# Interface mutations in a minibinder designed against a bacterial thioredoxin

The target was thioredoxin from an Alphaproteobacteria bacterium, one of a family of small proteins that catalyze thiol–disulfide exchange.

Target sequence: MKVINDGEFAAEIQNSDVPVLVDFFAEWCSPCRQLTPVLEEVSNELGGKLKVVKMNIDDSPETPTNFGVRGIPTLIMFKNGEAVATHTGAMTKSKLTAWLNEQLD

The site comprised the segment bearing the target's paired cysteines and the loops beside it. A helical minibinder of 94 residues faced this surface, mainly through helix 2.

Starting binder sequence: DDELEDLLEEMREINEYYEETVEENDEPDEDFWELFSKFEFVQHRLEKFIKTGDDEELEELIEIVEEELEEVEDEEFKKILKKLLKALKKIKKQ

The predicted pose of the binder on its target:
């Protein structure tokens, strides 16, 4: 999964032909380590229906602040340049899949 | 400030307990993961303010703590957030 920074964010969201899921993380984040392999599995299963990118909140603090990130991991789904859904905390594969399918429908 | 440093140390001890809980438990529930995620975030922001003394960090941390207090259900985290908010607001007035 691609890691993007504050300077890349707008282009990645606006220029995508599919919804974009942004995973806000940090290296010190223990729940983030649990989520990463789950997110990789689900992203692969969805194929080209969803673009998944990650943002390190220590390296790129402006974007998480602008979107009100108050805990990590936080997942924000973007459609047509707009934030449409947010989830904070690690999830099981089944919960992540259900949550993503709700947003993709 | 000694009060902020005491609170940070208390949070670090609780974080270590959360880390051990994850290592010992195969599948902590989602409420635990959300709690852990928010706790680590506040702890990190407090560390950053203590290190930098930056007024913008102070203002943002106050906002984060105020918003979290409206939602928090965990009694231990709530107690820490209340103490933290009081200490931060005292510093802001100085």
């Amino acid at each position: 999964m691609k890691v993007i920074n504050d300077g890349e964010f707008a282009a990645e969201i606006q220029n995508s032909d599919v919804p974009v899921l942004v995973d806000f993380f940090a290296e010190w984040c223990s729940p983030c380590r649990q989520l990463t392999p789950v997110l990789e599995e689900v992203s692969n299963e969805l194929g080209g229906k969803l673009k998944v990118v990650k943002m390190n909140i220590d390296d790129s603090p402006e974007t998480p602040t602008n979107f009100g990130v108050r805990g990590i991991p936080t997942l924000i789904m973007f459609k047509n340049g707009e934030a449409v859904a947010t989830h904070t905390g690690a999830m099981t594969k089944s919960k992540l899949t259900a949550w993503l399918n709700e947003q993709l429908d | 400030d000694d009060e902020l440093e005491d609170l940070l140390e208390e949070m670090r001890e609780i974080n270590e307990y959360y880390e051990e809980t994850v290592e010992e438990n195969d599948e902590p529930d989602e409420d635990f993961w959300e709690l852990f995620s928010k706790f680590e975030f506040v702890q990190h922001r407090l560390e950053k303010f203590i290190k930098t003394g930056d007024d913008e960090e102070l203002e943002e941390l106050i906002e984060i703590v105020e918003e979290e207090l409206e939602e928090v259900e965990d009694e231990e985290f709530k107690k820490i957030l209340k103490k933290l908010l009081k200490a931060l607001k005292k510093i802001k007035k100085q």

All structures were computed, and the effects of mutations were inferred from the predicted interfaces rather than measured. Each candidate was made from, and compared with, the best design so far, termed the parent. All mutations were in the binder.

## 1. E40K/E67N

Binder E40, in helix 2, lay against target W28 and hydrogen-bonded to the backbone of target S30, while E67, in helix 3, formed a salt bridge with target R70. The double mutant was predicted to bind far less tightly than the parent and was discarded.

K40 still touched W28 but lost the hydrogen bond, and binder F36 lost contact with S30. N67 traded the salt bridge for a backbone hydrogen bond to R70. A lysine side chain cannot accept a hydrogen bond as glutamate does, which may have contributed, but neither mutation was tested alone.

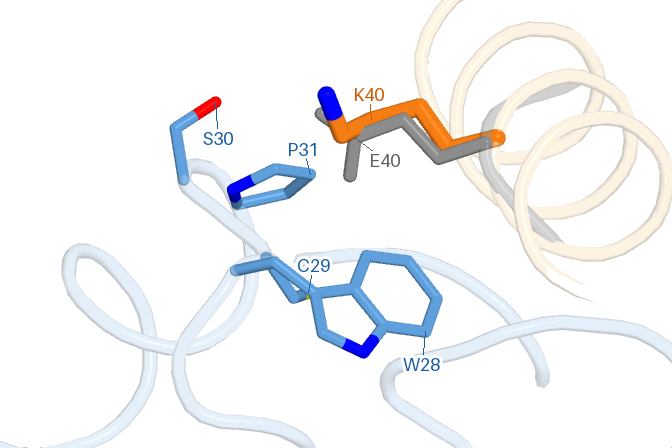
E40K with target W28, C29, S30 and P31, showing the old side chain in gray, the new one in orange and target residues in blue. Throughout, dashed lines are the polar contacts of just the one model drawn; only those that persist from model to model count as bonds in the text.

## 2. E19Q/E30D

Binder E19, in helix 1, hydrogen-bonded to target S30, and E30, in helix 2, formed a salt bridge with target K95. The predicted effect was probably neutral, and the parent was kept.

Both interactions survived, consistent with glutamine retaining a polar tip and aspartate a negative charge.

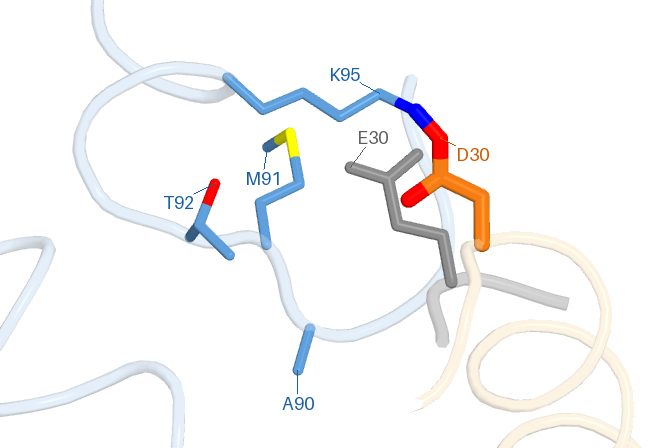
E30D with target A90, M91, T92 and K95.

## 3. E30R/S37Y

Binder E30 paired with target K95, while S37, further along helix 2, rested against target I72 and hydrogen-bonded to its backbone. The model indicated a greatly weakened interface, and the candidate was dropped.

The binder could not be placed reliably, so its new contacts were unknown. Arginine may have repelled K95, or tyrosine may have been too large where serine approached the target backbone.

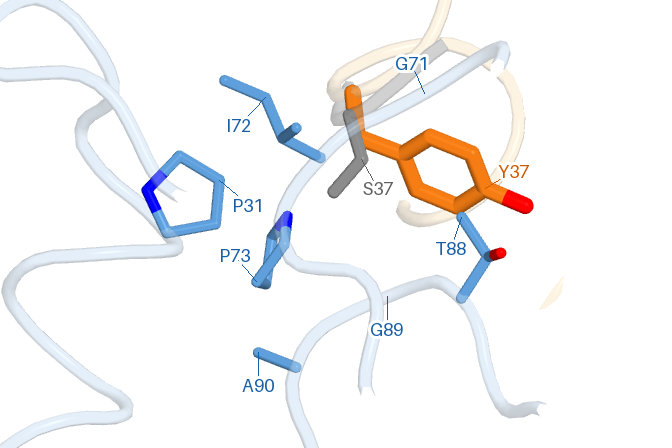
S37Y with target P31, G71 to P73 and T88 to A90.

## 4. E40S

This mutation shortened the binder glutamate that touched target W28 and bonded to the S30 backbone. The computed verdict was a roughly equivalent binder, and E40 was retained.

S40 only grazed W28, the hydrogen bond disappeared, and binder F36 lost contact with S30. The bond therefore seemed dispensable, and its loss alone was unlikely to explain candidate 1, where the lysine's charge or E67N may have mattered more.

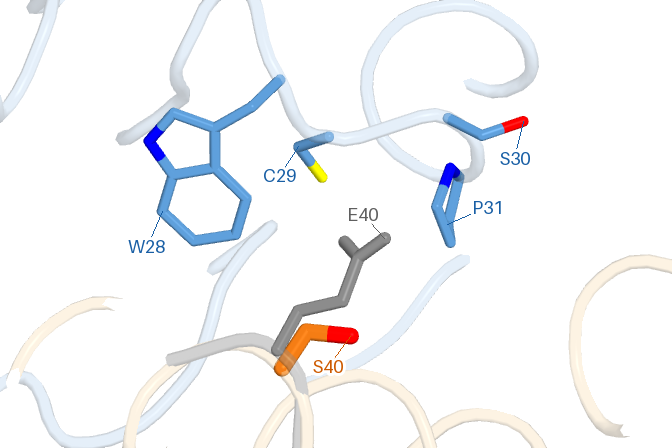
E40S with target W28, C29, S30 and P31.

## 5. E60F

Binder E60, in helix 3, had no persistent contact with the target. Taken alone, E60F was expected to bind about as tightly as the parent, and it was not adopted.

F60 settled against target R70. Aromatic rings can stack on arginine, but this added contact apparently offered little net benefit.

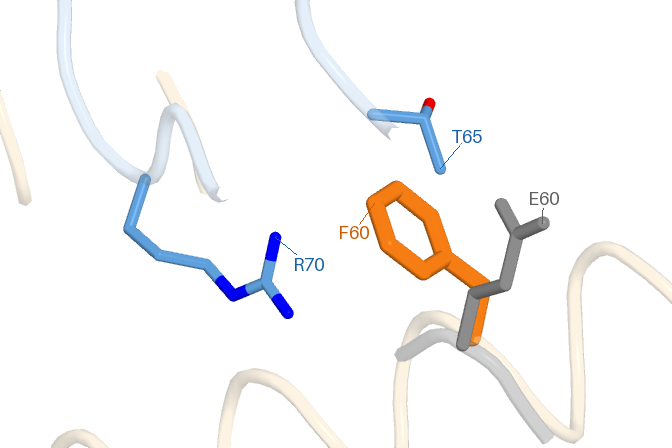
E60F with target T65 and R70.

## 6. F41S/I64Q

Binder F41, in helix 2, nestled against target I57, R70 and G71, while I64, in helix 3, brushed R70. The prediction pointed to a severe impairment, so the parent stood.

No reliable bound arrangement emerged. Replacing the aromatic ring with a small polar group plausibly removed important packing, although I64Q may have shared responsibility.

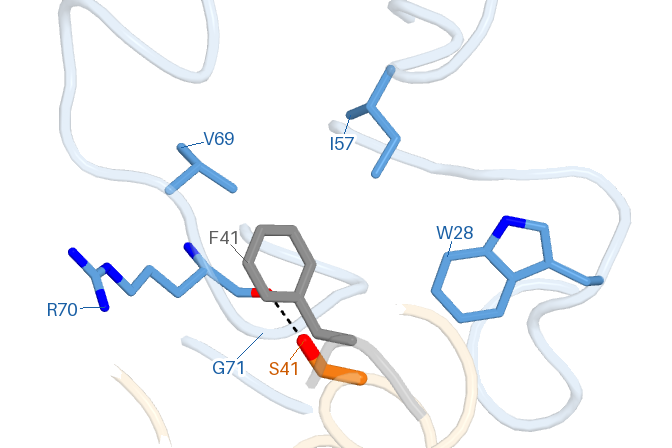
F41S with target W28, I57, V69, R70 and G71.

## 7. K38M

Binder K38, in helix 2, made only glancing contact with target R70 and G71. In the model, methionine weakened the interface, and it was rejected.

M38 made the same marginal contacts, and binder V22 gained one with target Q34. These contacts did not explain the decline.

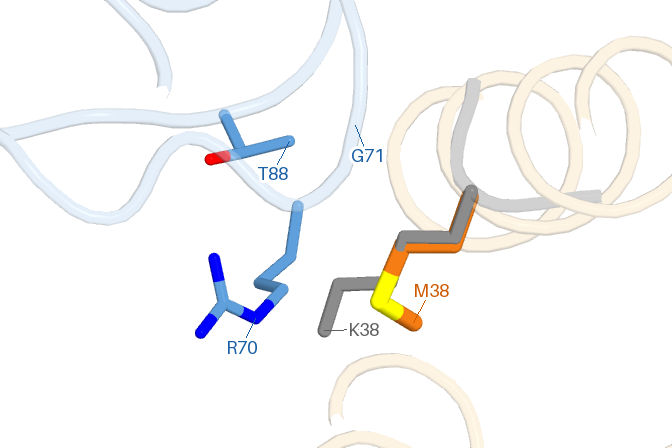
K38M with target R70, G71 and T88.

## 8. E19P/I64M

Binder E19 hydrogen-bonded to target S30, and I64 lightly touched target R70. The candidate was assessed computationally as an impaired binder and set aside.

P19 had no lasting target contact, whereas M64 packed against R70. Binder T21, E34 and F41 gained contacts with target Q34, T88 and I72, respectively, but binder W33 lost target P31 and Q34, and F36 lost S30. Proline may have distorted helix 1 and shifted the interface, although its effect was not isolated.

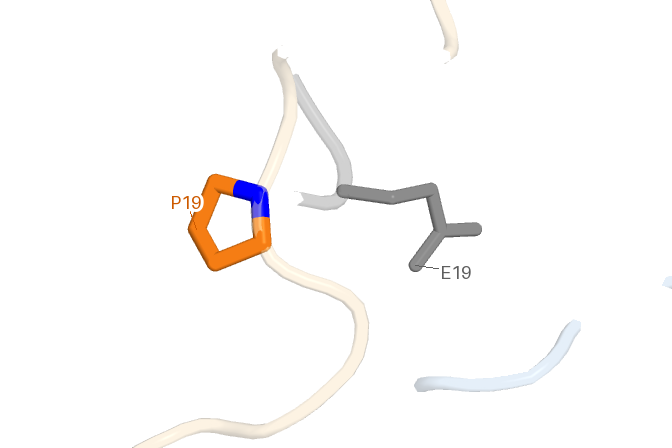
E19P, with the old binder superimposed on the new pose and no target residue near enough to be drawn.

## 9. F36W/E40Q

Binder F36, in helix 2, covered target S30 and P31, while E40 engaged W28 and the S30 backbone. Predicted binding was about as tight as that of the parent, which was kept.

Both replacements preserved these contacts, and binder S37 gained a hydrogen bond between its backbone and that of target I72. The site seemed to accommodate a larger aromatic ring at position 36 alongside a neutral hydrogen-bonding group at 40.

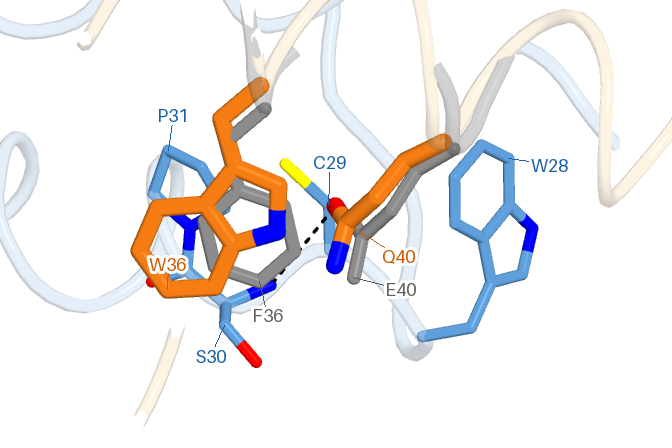
F36W/E40Q with target W28, C29, S30 and P31.

## 10. E19Q

Binder E19, a hydrogen-bond partner of target S30, was changed to glutamine on its own. The modelled result was probably no real change, and the mutation was not carried forward.

Q19 scarcely reached S30 here, suggesting that this hydrogen bond contributed little.

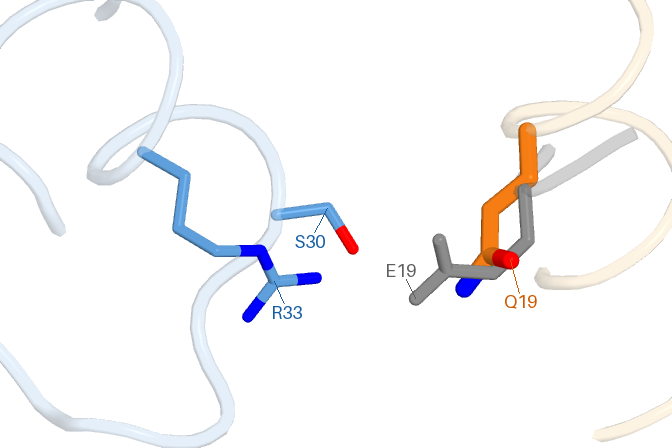
E19Q with target S30 and R33.

## 11. F36M/E63L

Binder F36 lay over target S30 and P31, whereas E63, in helix 3, had no regular target partner. The model reported a weaker interface, and the pair was discarded.

M36 kept only a faint contact with P31, and L63 did not engage the target. Aromatic faces pack well against proline, so loss of the ring was the likelier cause, though an effect of E63L could not be excluded.

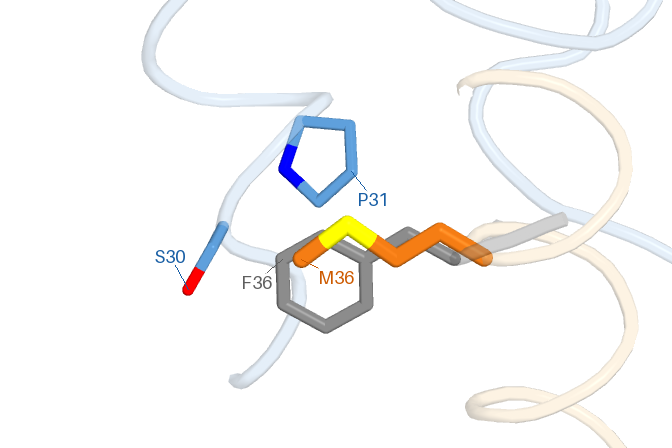
F36M with target S30 and P31.

## 12. F41Y/E67R

Binder F41 contacted target I57, R70 and G71, and E67 was salt-bridged to R70. The predicted verdict was a comparable binder, leaving the parent in place.

Y41 kept the same partners, as might be expected of a similar ring. R67 still touched R70 without the salt bridge, which suggested that the bridge was not essential, unless the two mutations offset each other.

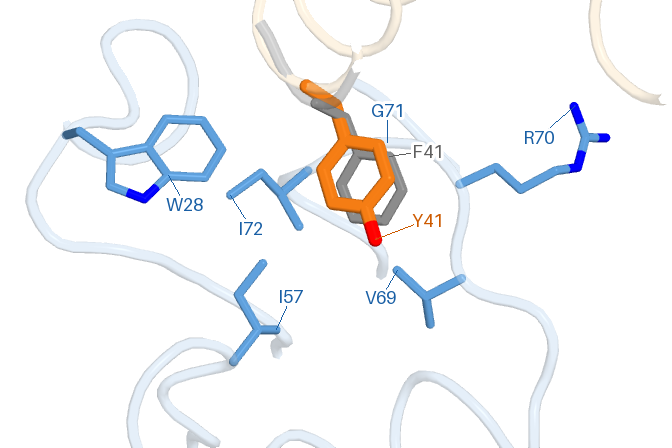
F41Y with target W28, I57 and V69 to I72.

## 13. E19D/K38R

Binder E19 bonded to target S30, and K38 lay at the fringe of target R70 and G71. This variant was expected to bind less tightly than the parent and was dropped.

D19 kept the hydrogen bond, but R38 brought its positive charge close to R70, and the salt bridge from binder E30 to target K95 was lost. Repulsion may have contributed, but K38R was not tested alone, and repulsion could not account for the earlier decline with neutral M38.

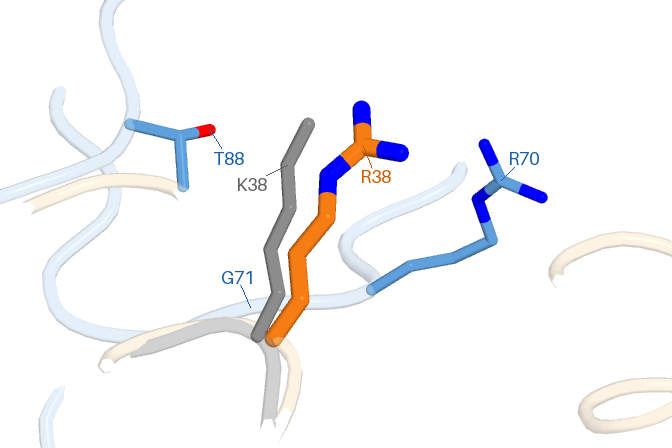
K38R with target R70, G71 and T88.

## 14. E19R

This mutation reversed the charge of binder E19, which hydrogen-bonded to target S30. The prediction suggested little difference in binding, and E19 stayed.

R19 also bonded to S30. Together with E19Q, this implied that charge mattered little here, as suits an uncharged serine partner.

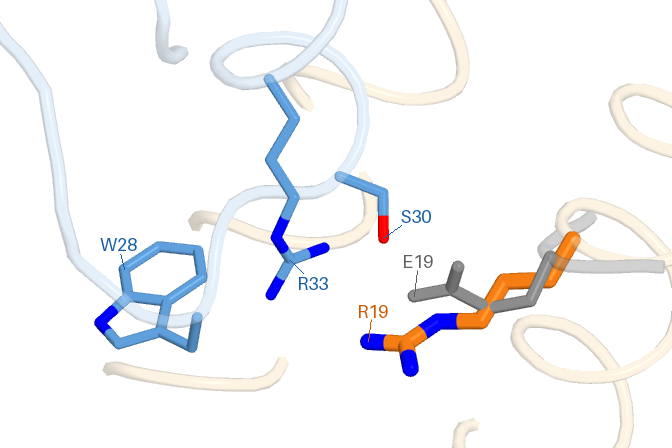
E19R with target W28, S30 and R33.

## 15. F41G

Glycine replaced the binder phenylalanine that sat against target I57, R70 and G71. The modelled interface was drastically weakened, and the candidate was rejected.

The binder's position became uncertain. Since tyrosine had been tolerated in candidate 12 and the serine-bearing candidate 6 had also fared very poorly, a large ring at position 41 probably anchored the interface. Glycine may also have destabilized helix 2.

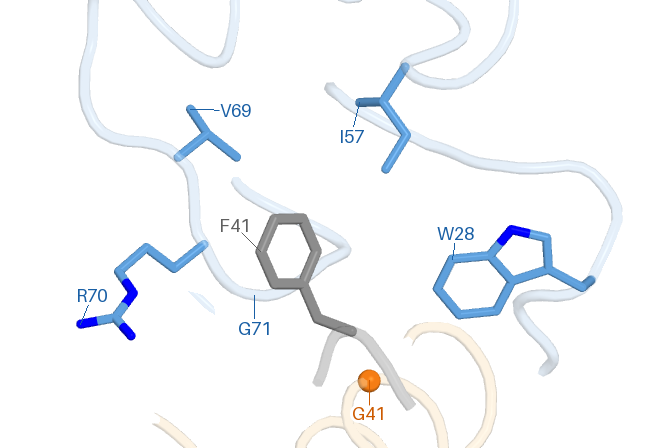
F41G with target W28, I57, V69, R70 and G71.

## 16. E34K

Binder E34, in helix 2, skimmed target T88 and G89. The computed verdict was an improved binder, and the E34K variant became the parent.

K34 touched the same residues just as lightly, so direct contacts did not explain the gain. A longer-range electrostatic effect in this very acidic binder was one possibility.

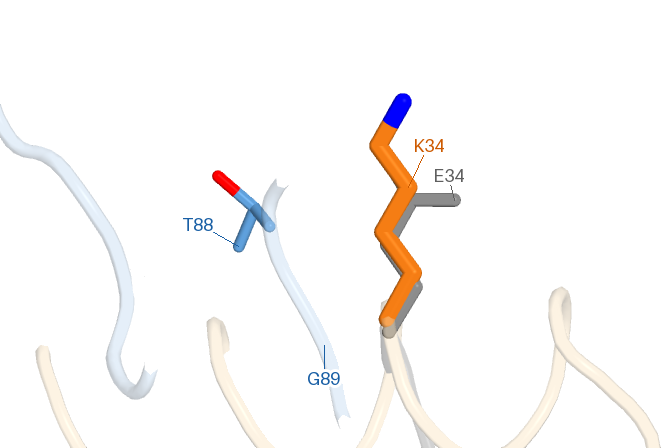
E34K with target T88 and G89.

## 17. E67G/E68N

In the parent carrying K34, binder E67 formed a salt bridge with target R70, while its helix 3 neighbor E68 had no stable target contact. The prediction was a probable improvement, and both mutations were carried forward.

G67 hardly touched R70, but N68 hydrogen-bonded to that residue's backbone. Binder S37 gained a backbone-to-backbone hydrogen bond with target I72, and E40 and F41 gained packing with target C29 and I72, respectively. Binder E30 lost its packing against target K95, and H44 its hydrogen bond to target D58. Removing one side chain and adding an amide next to it may have let the binder sit closer to the target loop, but neither mutation could be credited alone.

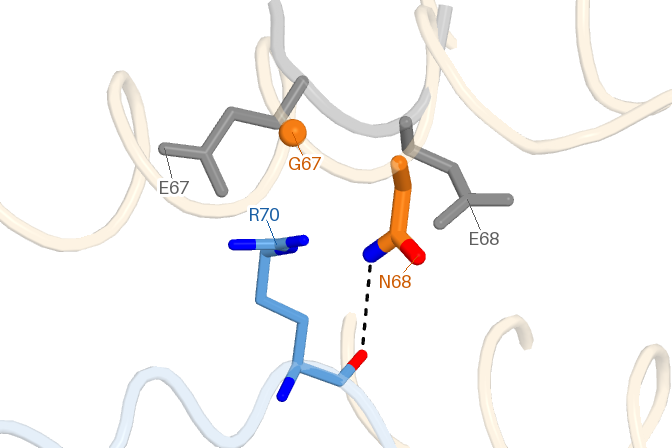
E67G/E68N with target R70.

## Resulting design

The best design was E34K/E67G/E68N. It was predicted to bind far better than the starting design, and its interface was modelled with confidence.

Final binder sequence: DDELEDLLEEMREINEYYEETVEENDEPDEDFWKLFSKFEFVQHRLEKFIKTGDDEELEELIEIVEGNLEEVEDEEFKKILKKLLKALKKIKKQ

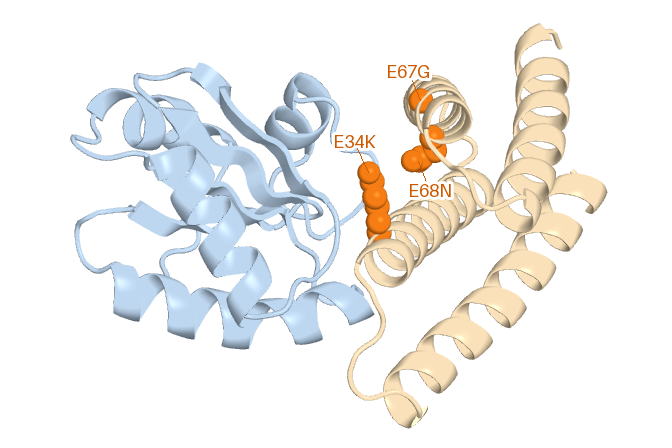
The whole final complex, with the target in pale blue, the binder in pale orange and the E34K/E67G/E68N changes as orange spheres.

## What the predictions favored

The predictions favored a helix that laid aromatic side chains across the site. The clearest requirement was a large ring at binder position 41, against target I57 and the V69 to I72 loop. An aromatic residue at 36 also appeared to suit target S30 and P31. Binder W33 covered target P31, Q34, G89 and A90, and H44 engaged target W28, although neither was varied.

Hydrogen bonds to the target backbone accompanied this packing, with the binder's small S37 bonding to I72 and N68, beside G67, bonding to R70. Lysine was favored at binder positions 34 and 38, for reasons the contacts left unclear. Position 19 accepted glutamate, glutamine or arginine, position 30 either acidic residue near target K95, and position 40 glutamate, glutamine or serine.

The predictions argued most directly against removing the ring at 41 and against methionine at 38. Proline at 19, arginine at 30 or 38, methionine at 36, tyrosine at 37 and lysine at 40 also appeared best avoided, though each was seen only alongside a second mutation.